Reshaping a nanobody against a bacterial immunity protein

The surface covered by the binder in this run was a stretch of helices and a connecting loop, with aliphatic side chains interspersed among charged ones. It belongs to a contact-dependent growth inhibition system immunity protein from Gammaproteobacteria, and the sequence may represent just one domain.

Target: MTTFRKLIGNINVTKNPIQQSSLELWFERVIDIPFEELSVEDICRAIRQKLCIEQLIPRVLEVLADDPLAGEYYDGELISALSTIKIEDVKNKGIVLSKSKK

Starting nanobody: QVQLVESGGGLVQAGGSLRLSCAASGSIDSIFVMGWYRQAPGKERELVAAILISSSSTYYADSVKGRFTISRDNAKNTVYLQMNSLKPEDTAVYYCAALGLLSGYLYWGQGTQVTVSS

Structure prediction before any mutation:
Amino acid sequence: MTTFRKLIGNINVTKNPIQQSSLELWFERVIDIPFEELSVEDICRAIRQKLCIEQLIPRVLEVLADDPLAGEYYDGELISALSTIKIEDVKNKGIVLSKSKK
Amino acid sequence: QVQLVESGGGLVQAGGSLRLSCAASGSIDSIFVMGWYRQAPGKERELVAAILISSSSTYYADSVKGRFTISRDNAKNTVYLQMNSLKPEDTAVYYCAALGLLSGYLYWGQGTQVTVSS
Repeated sequence: MTTFRKLIGNINVTKNPIQQSSLELWFERVIDIPFEELSVEDICRAIRQKLCIEQLIPRVLEVLADDPLAGEYYDGELISALSTIKIEDVKNKGIVLSKSKK
Repeated sequence: QVQLVESGGGLVQAGGSLRLSCAASGSIDSIFVMGWYRQAPGKERELVAAILISSSSTYYADSVKGRFTISRDNAKNTVYLQMNSLKPEDTAVYYCAALGLLSGYLYWGQGTQVTVSS
């Protein structure tokens, strides 16, 4: 079963202790969830963070086939998340969570 | 909008082979995944195979691995599903699908019947 832990591997956070952001808390919650069991919101967040998009595609296709307007917080949330990615993002397995402001 | 046209379905004996084709037309520049679903009578629709346009990475359902092969022809915006060692359990309507990058929409073909007789 595919999970973020299997794809990203054992990421050692052995350097400076940091206070956890909401994104880090989210990732700890989902790291071991099989992709087939991810909620729509978790899929949307992973896509917006450009994490393992290529490997999420089978799950995305299953969700959209069942509900074209799939979303946890609003109709079309998954479609909206997909609109934020570029082709190069699809190949990225996403080891580093980006804070690309400034 | 994207139009998908399937062909190649039909009746075949168990152990035989079929090749499905799906030609995409219209606003195809935004398509980044194409694939095949199937739905047998009384069953839920299932994803069978998919191919990512940019990387050519492929996905297969466990039930078809080693028997089915998805491929594409970039020049014609066409994907193929080569189905070998067919079983009666493969009997279904097969649907081509395409996922648009900017739209996020999953576009569908009309479906083509595959019937595998013993």

All structures and outcomes here were computed, so they are forecasts of binding and were never measured. Residues are numbered sequentially along each chain, with no antibody numbering scheme. At each step a script made one or more swaps in the parent sequence, meaning the best design up to that point.

The first step combined L52N and S57Q in CDR2 with L106I in CDR3. The starting nanobody had no reliable placement on the target, so the old residues had no assignable partners. Predicted binding was reduced. The variant could not be placed reliably either, leaving no structural explanation.

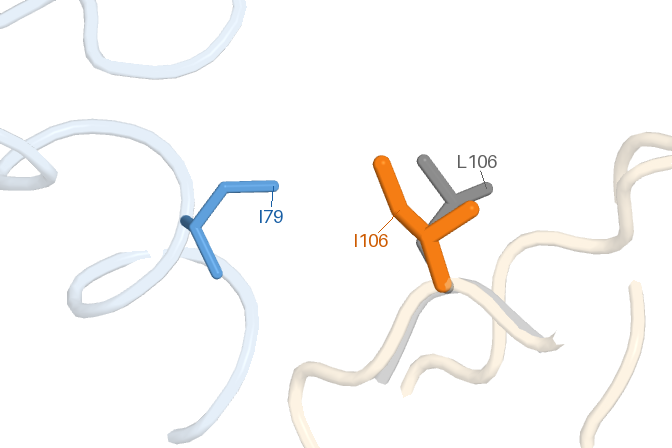
L106I near target I79, with the old binder laid onto the new pose; in the close-ups the old side chain is gray, the new one orange and target residues blue. These views use one predicted model apiece and draw its polar contacts as dashes; the description keeps to bonds found in a majority of the models.

Step two made I28V in CDR1 and L52I and S55T in CDR2, again with no known contacts for the old residues. The modelled interface improved, and this became the parent sequence. Binder I52 now lay against target E54 and I57, while T55 hydrogen-bonded to E54 and leaned on target K91. V28 found no consistent partner. The CDR2 pair plausibly helped seat the loop, though no swap was tested separately.

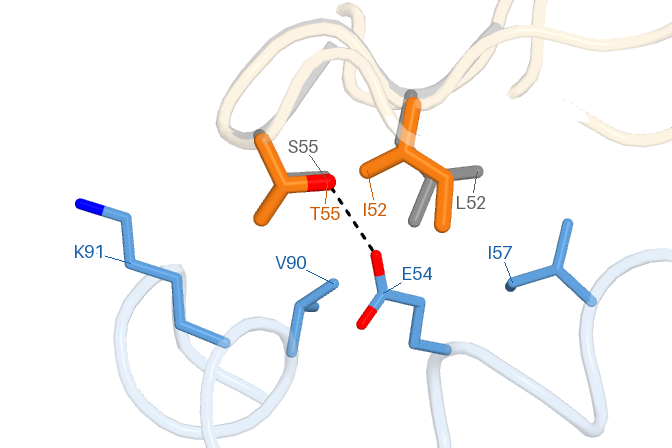
L52I and S55T with target E54, I57, V90 and K91.

Next came S54I in CDR2 and L101F in CDR3. Binder S54 had only grazed target I87, V90 and K91, and L101 had rested on I85 and I87. Predicted binding was essentially unchanged, so the parent sequence stayed. I54 made fuller contact with the serine's neighbours and F101 additionally reached V90, but this extra hydrophobic contact brought no evident net gain.

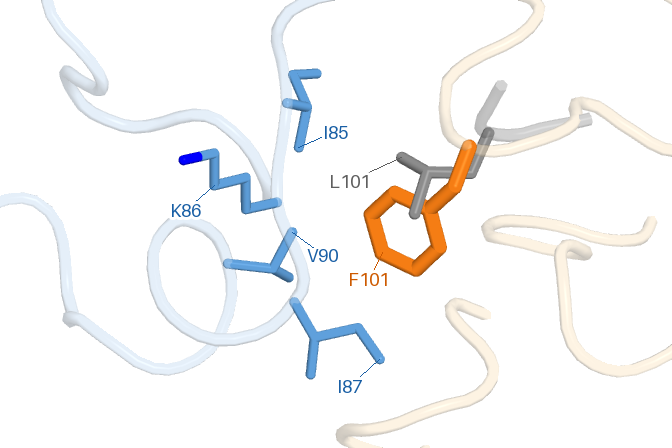
L101F with target I85, K86, I87 and V90.

Step four changed that same lightly engaged serine alone, with S54D. The variant was predicted to bind more tightly, and D54 was carried forward. The aspartate settled against target I87, while binder L99 lost contact with target L82. A negative charge might suit the nearby target lysines, but no salt bridge appeared, so that remains conjecture.

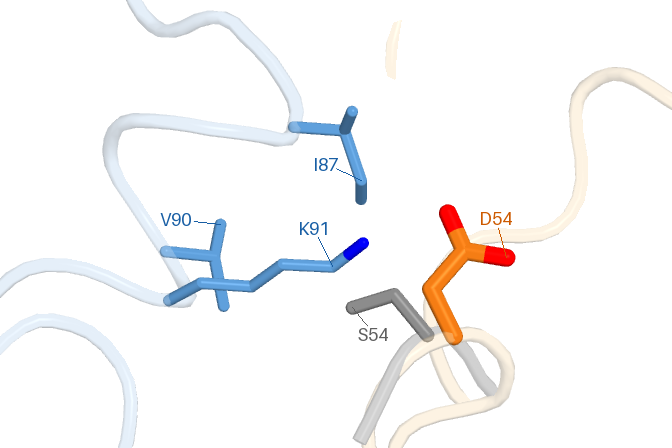
S54D with target I87, V90 and K91.

Step five paired T55L with Y59R, both in CDR2. Binder T55 had hydrogen-bonded to target E54 and touched K91, and Y59 had lain on target P58. The modelled interface deteriorated sharply. L55 contacted E54, V90 and K91 but could not form the hydrogen bond. R59 stayed on P58 and gained a salt bridge to E54, while binder F32 lost target I85. The new charge pair apparently could not make up for what the threonine and tyrosine had supplied.

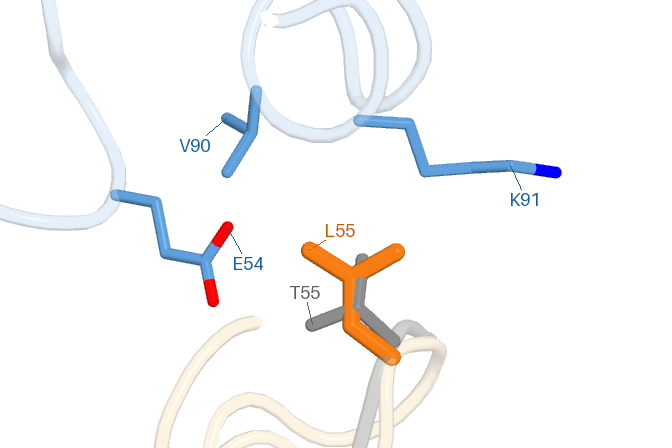
T55L with target E54, V90 and K91.

In step six, T55P replaced the same hydrogen-bonding threonine, and S103E replaced a CDR3 serine that just brushed target I79. The predicted effect was negative. P55 touched V90 and K91 but no longer engaged E54, and E103 remained as peripheral as the serine. Binder L99 picked up target L82, and L101 picked up K86 and I87. Losing the bond to E54 is a likely cost, although the added charge may have contributed.

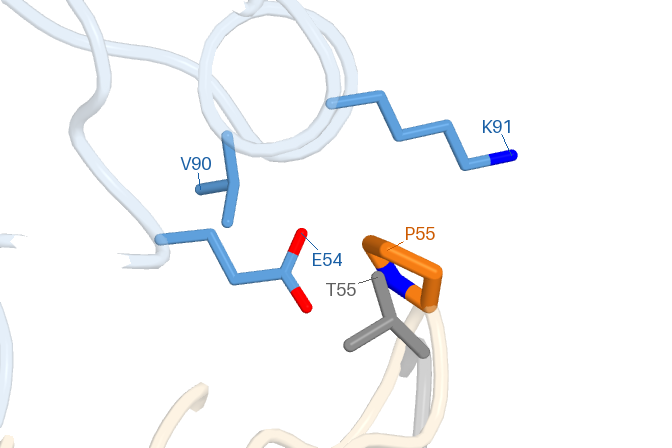
T55P with target E54, V90 and K91.

Step seven made L101V and L106F in CDR3, where L101 had contacted target I85 and L106 had covered L64 and A65. This design was predicted to bind much more weakly. Yet V101 touched both I85 and I87, F106 extended to target L61, and binder L99 regained L82. The contacts do not explain the loss, and either swap could have caused it.

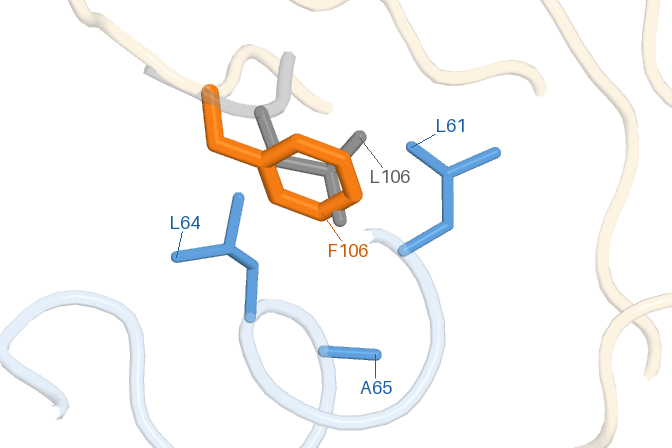
L106F with target L61, L64 and A65.

Step eight made only I52N, at a CDR2 residue that had pressed against target E54. Predicted binding was greatly reduced. The asparagine merely skimmed E54, I57 and V90, and binder F32 lost I85, although L101 gained I87. This suggests that position 52 needed nonpolar bulk against the glutamate's aliphatic stem, which a small amide supplies poorly.

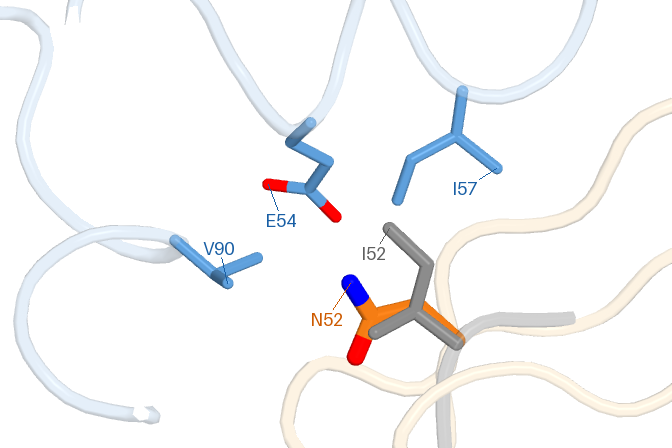
I52N with target E54, I57 and V90.

Step nine introduced I52H and D54W, replacing binder residues that sat against target E54 and I87, respectively. The modelled interface deteriorated. Each ring kept its predecessor's partner, so the contacts offer little explanation, though the larger side chains may have fitted less comfortably.

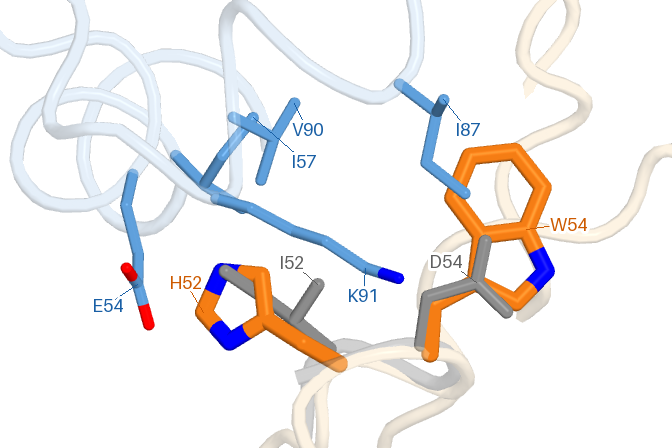
I52H and D54W with target E54, I57, I87, V90 and K91.

Step ten combined Y59R with S103I, removing the tyrosine from target P58 and the serine from the fringe of I79. The predicted effect was strongly negative, and the nanobody no longer had a dependable position on the target. Both designs carrying Y59R had lost heavily, which hints that an aromatic ring suits that proline, but the swap was never made alone.

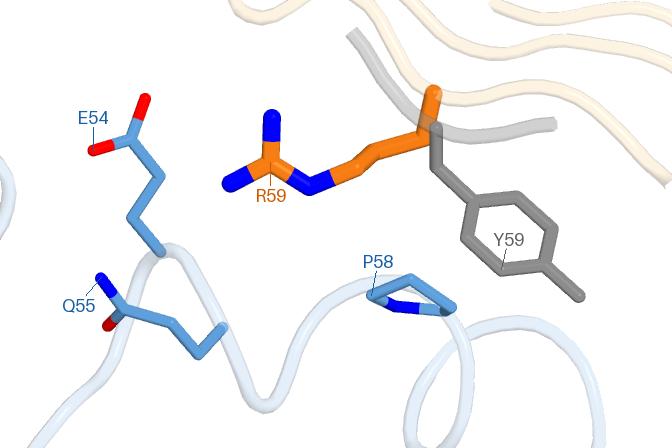
Y59R with target E54, Q55 and P58.

In step eleven, I52L and D54S restored the starting residues at the binder positions facing target E54 and I87. The result was predicted to bind more weakly. L52 contacted E54 and I57, S54 stayed on I87, and binder L101 gained I87, so no missing contact accounts for it. Giving up the aspartate fits step four, and leaves the leucine's share uncertain.

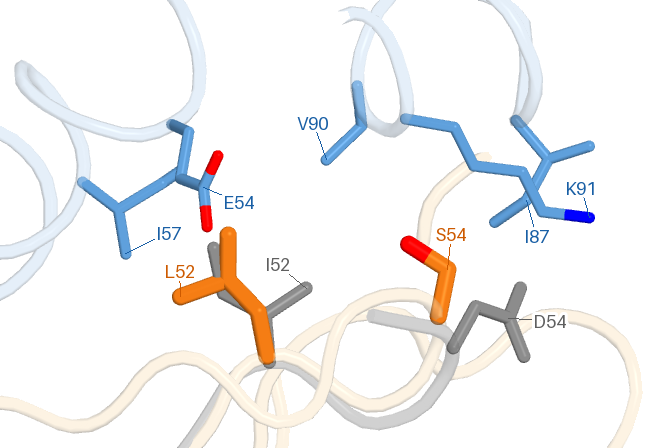
I52L and D54S with target E54, I57, I87, V90 and K91.

Step twelve altered the same neighbours of target E54 and I87, this time with I52N and D54G. Predicted binding was reduced. N52 made only glancing contact with E54 and V90, as did G54 with I87 and K91. Binder F32 lost I85, while L101 gained K86. CDR2 had probably loosened its hold, though the contacts do not show why the loss was smaller than with I52N alone.

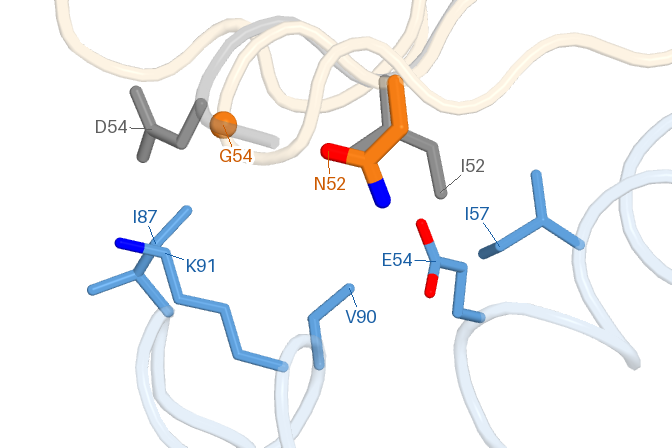
I52N and D54G with target E54, I57, I87, V90 and K91.

Step thirteen made L102Y and S103L in CDR3, whose old side chains had lightly touched target S83 and I79, respectively. The modelled interface was much the same, and the parent sequence was retained. The replacements were equally tenuous in their contacts, suggesting that extra bulk had little to engage at this edge.

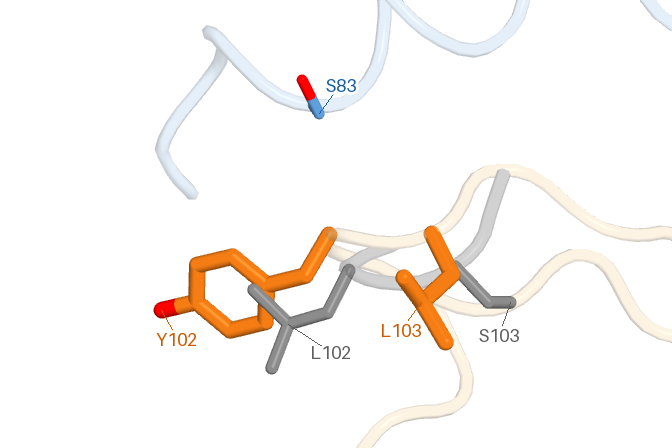
L102Y and S103L with target S83.

Step fourteen brought F32L in CDR1 and S56G in CDR2. Binder F32 had spread across target I57, I85, I87 and V90, whereas S56 had no regular partner. The predicted effect was positive, and both swaps entered the parent sequence. L32 retained only V90, and G56 remained unengaged. A smaller residue may have let the loops sit better, or glycine may have eased the CDR2 turn, but the two cannot be separated.

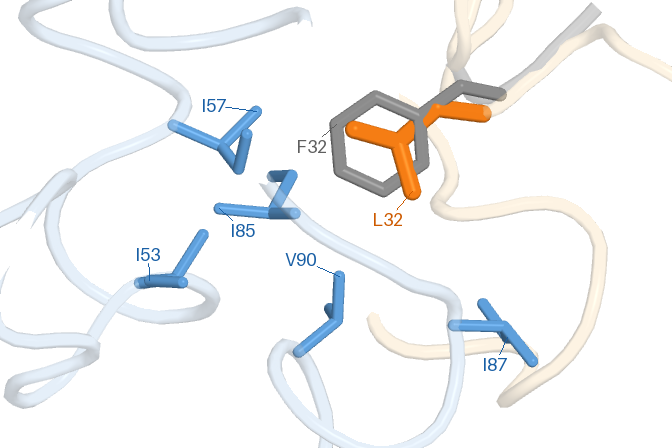
F32L with target I53, I57, I85, I87 and V90.

Step fifteen applied I52N to this new parent sequence, in which I52 contacted target E54 and V90. The variant was predicted to bind far more weakly, and no trustworthy arrangement of the complex emerged. The apparent need for nonpolar bulk at 52 had survived the changes around it.

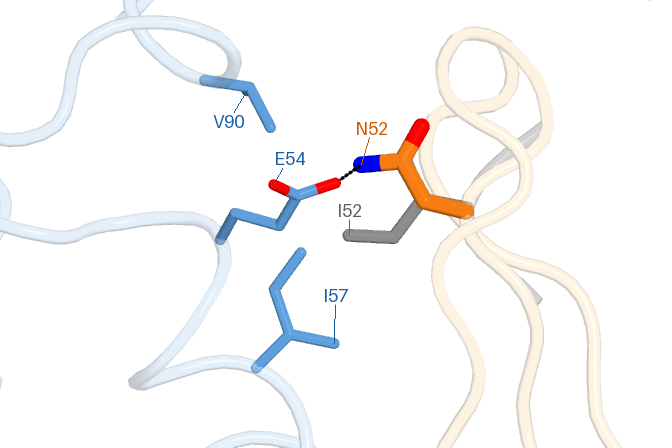
I52N with target E54, I57 and V90.

Step sixteen joined I52N to S103T, replacing the isoleucine on target E54 and V90 and the serine at the margin of I79. The modelled interface deteriorated severely. N52 did hydrogen-bond to E54, but binder T55 lost K91 and binder S57 lost its packing against E54. T103 still only grazed I79, and binder L32 and L101 gained I57 and I87, respectively. A hydrogen bond from position 52 seemed a poor substitute for the isoleucine's fit.

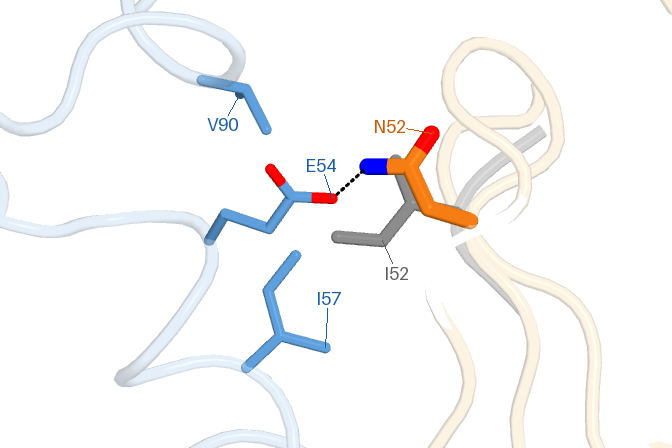
I52N with target E54, I57 and V90.

Step seventeen made L99V in CDR3, where the leucine had nestled against target L61 and L82. Predicted binding was reduced. Valine only just reached L61, L64 and L82, although binder L32 and I52 gained I57 and L101 gained K86. The shorter side chain probably left this hydrophobic patch underfilled.

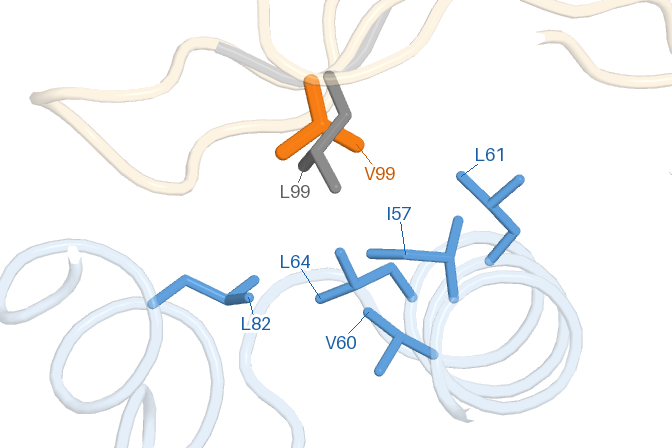
L99V with target I57, V60, L61, L64 and L82.

Step eighteen combined L32H with S103T. Binder L32 had rested on target V90, and S103 had brushed I79. The modelled interface improved, and both swaps were kept. H32 lay against I87, while T103 remained marginal. Binder I52 traded V90 for I57, L101 traded I85 for I57, and L102 took up I85. This resettling of the loops may explain the gain, but neither swap can be credited alone.

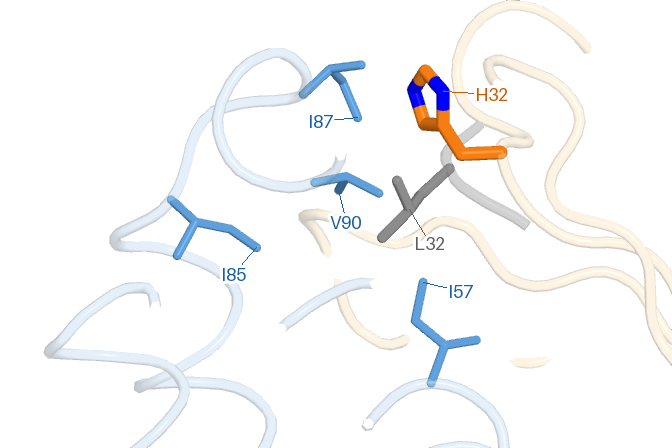
L32H with target I57, I85, I87 and V90.

That design was the best overall, differing from the start by I28V, F32H, L52I, S54D, S55T, S56G and S103T. It was predicted to bind far more tightly than the starting nanobody, although confidence in its interface was only moderate.

Final nanobody: QVQLVESGGGLVQAGGSLRLSCAASGSVDSIHVMGWYRQAPGKERELVAAIIIDTGSTYYADSVKGRFTISRDNAKNTVYLQMNSLKPEDTAVYYCAALGLLTGYLYWGQGTQVTVSS

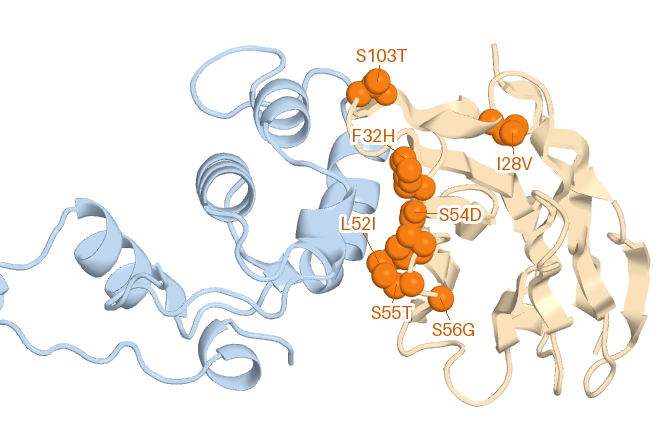
The whole final complex, with the target pale blue, the binder pale orange and the side chains that differ from the start as orange spheres.

The predictions favor a binder that covers the target's helical face from E54 to A65 with close-fitting, mostly nonpolar side chains. In the final model, binder V33 and L101 met I57, Y59 met P58, L99 met L61, and L106 met L64 and A65. The framework, which was never varied, also took part: Y37 and R45 hydrogen-bonded to the backbone of target L61 and A65, respectively, L47 covered P58, L61 and E62, and W108 lay on A65.

Around target E54, the predictions favor isoleucine at binder position 52 for packing, with small hydroxyl residues, T55 and S57, supplying hydrogen bonds. Beside target I87 they favor aspartate at 54 and, less certainly, histidine at 32, with L102 on the I85 and K86 loop. The clearest things to avoid are asparagine at 52 and shortening L99 to valine. Replacing T55 or Y59, or combining L101V with L106F, also looked unfavorable, though only in paired swaps. Added bulk at 102 and 103 offered no predicted benefit, and broader contact alone was a poor guide to improvement.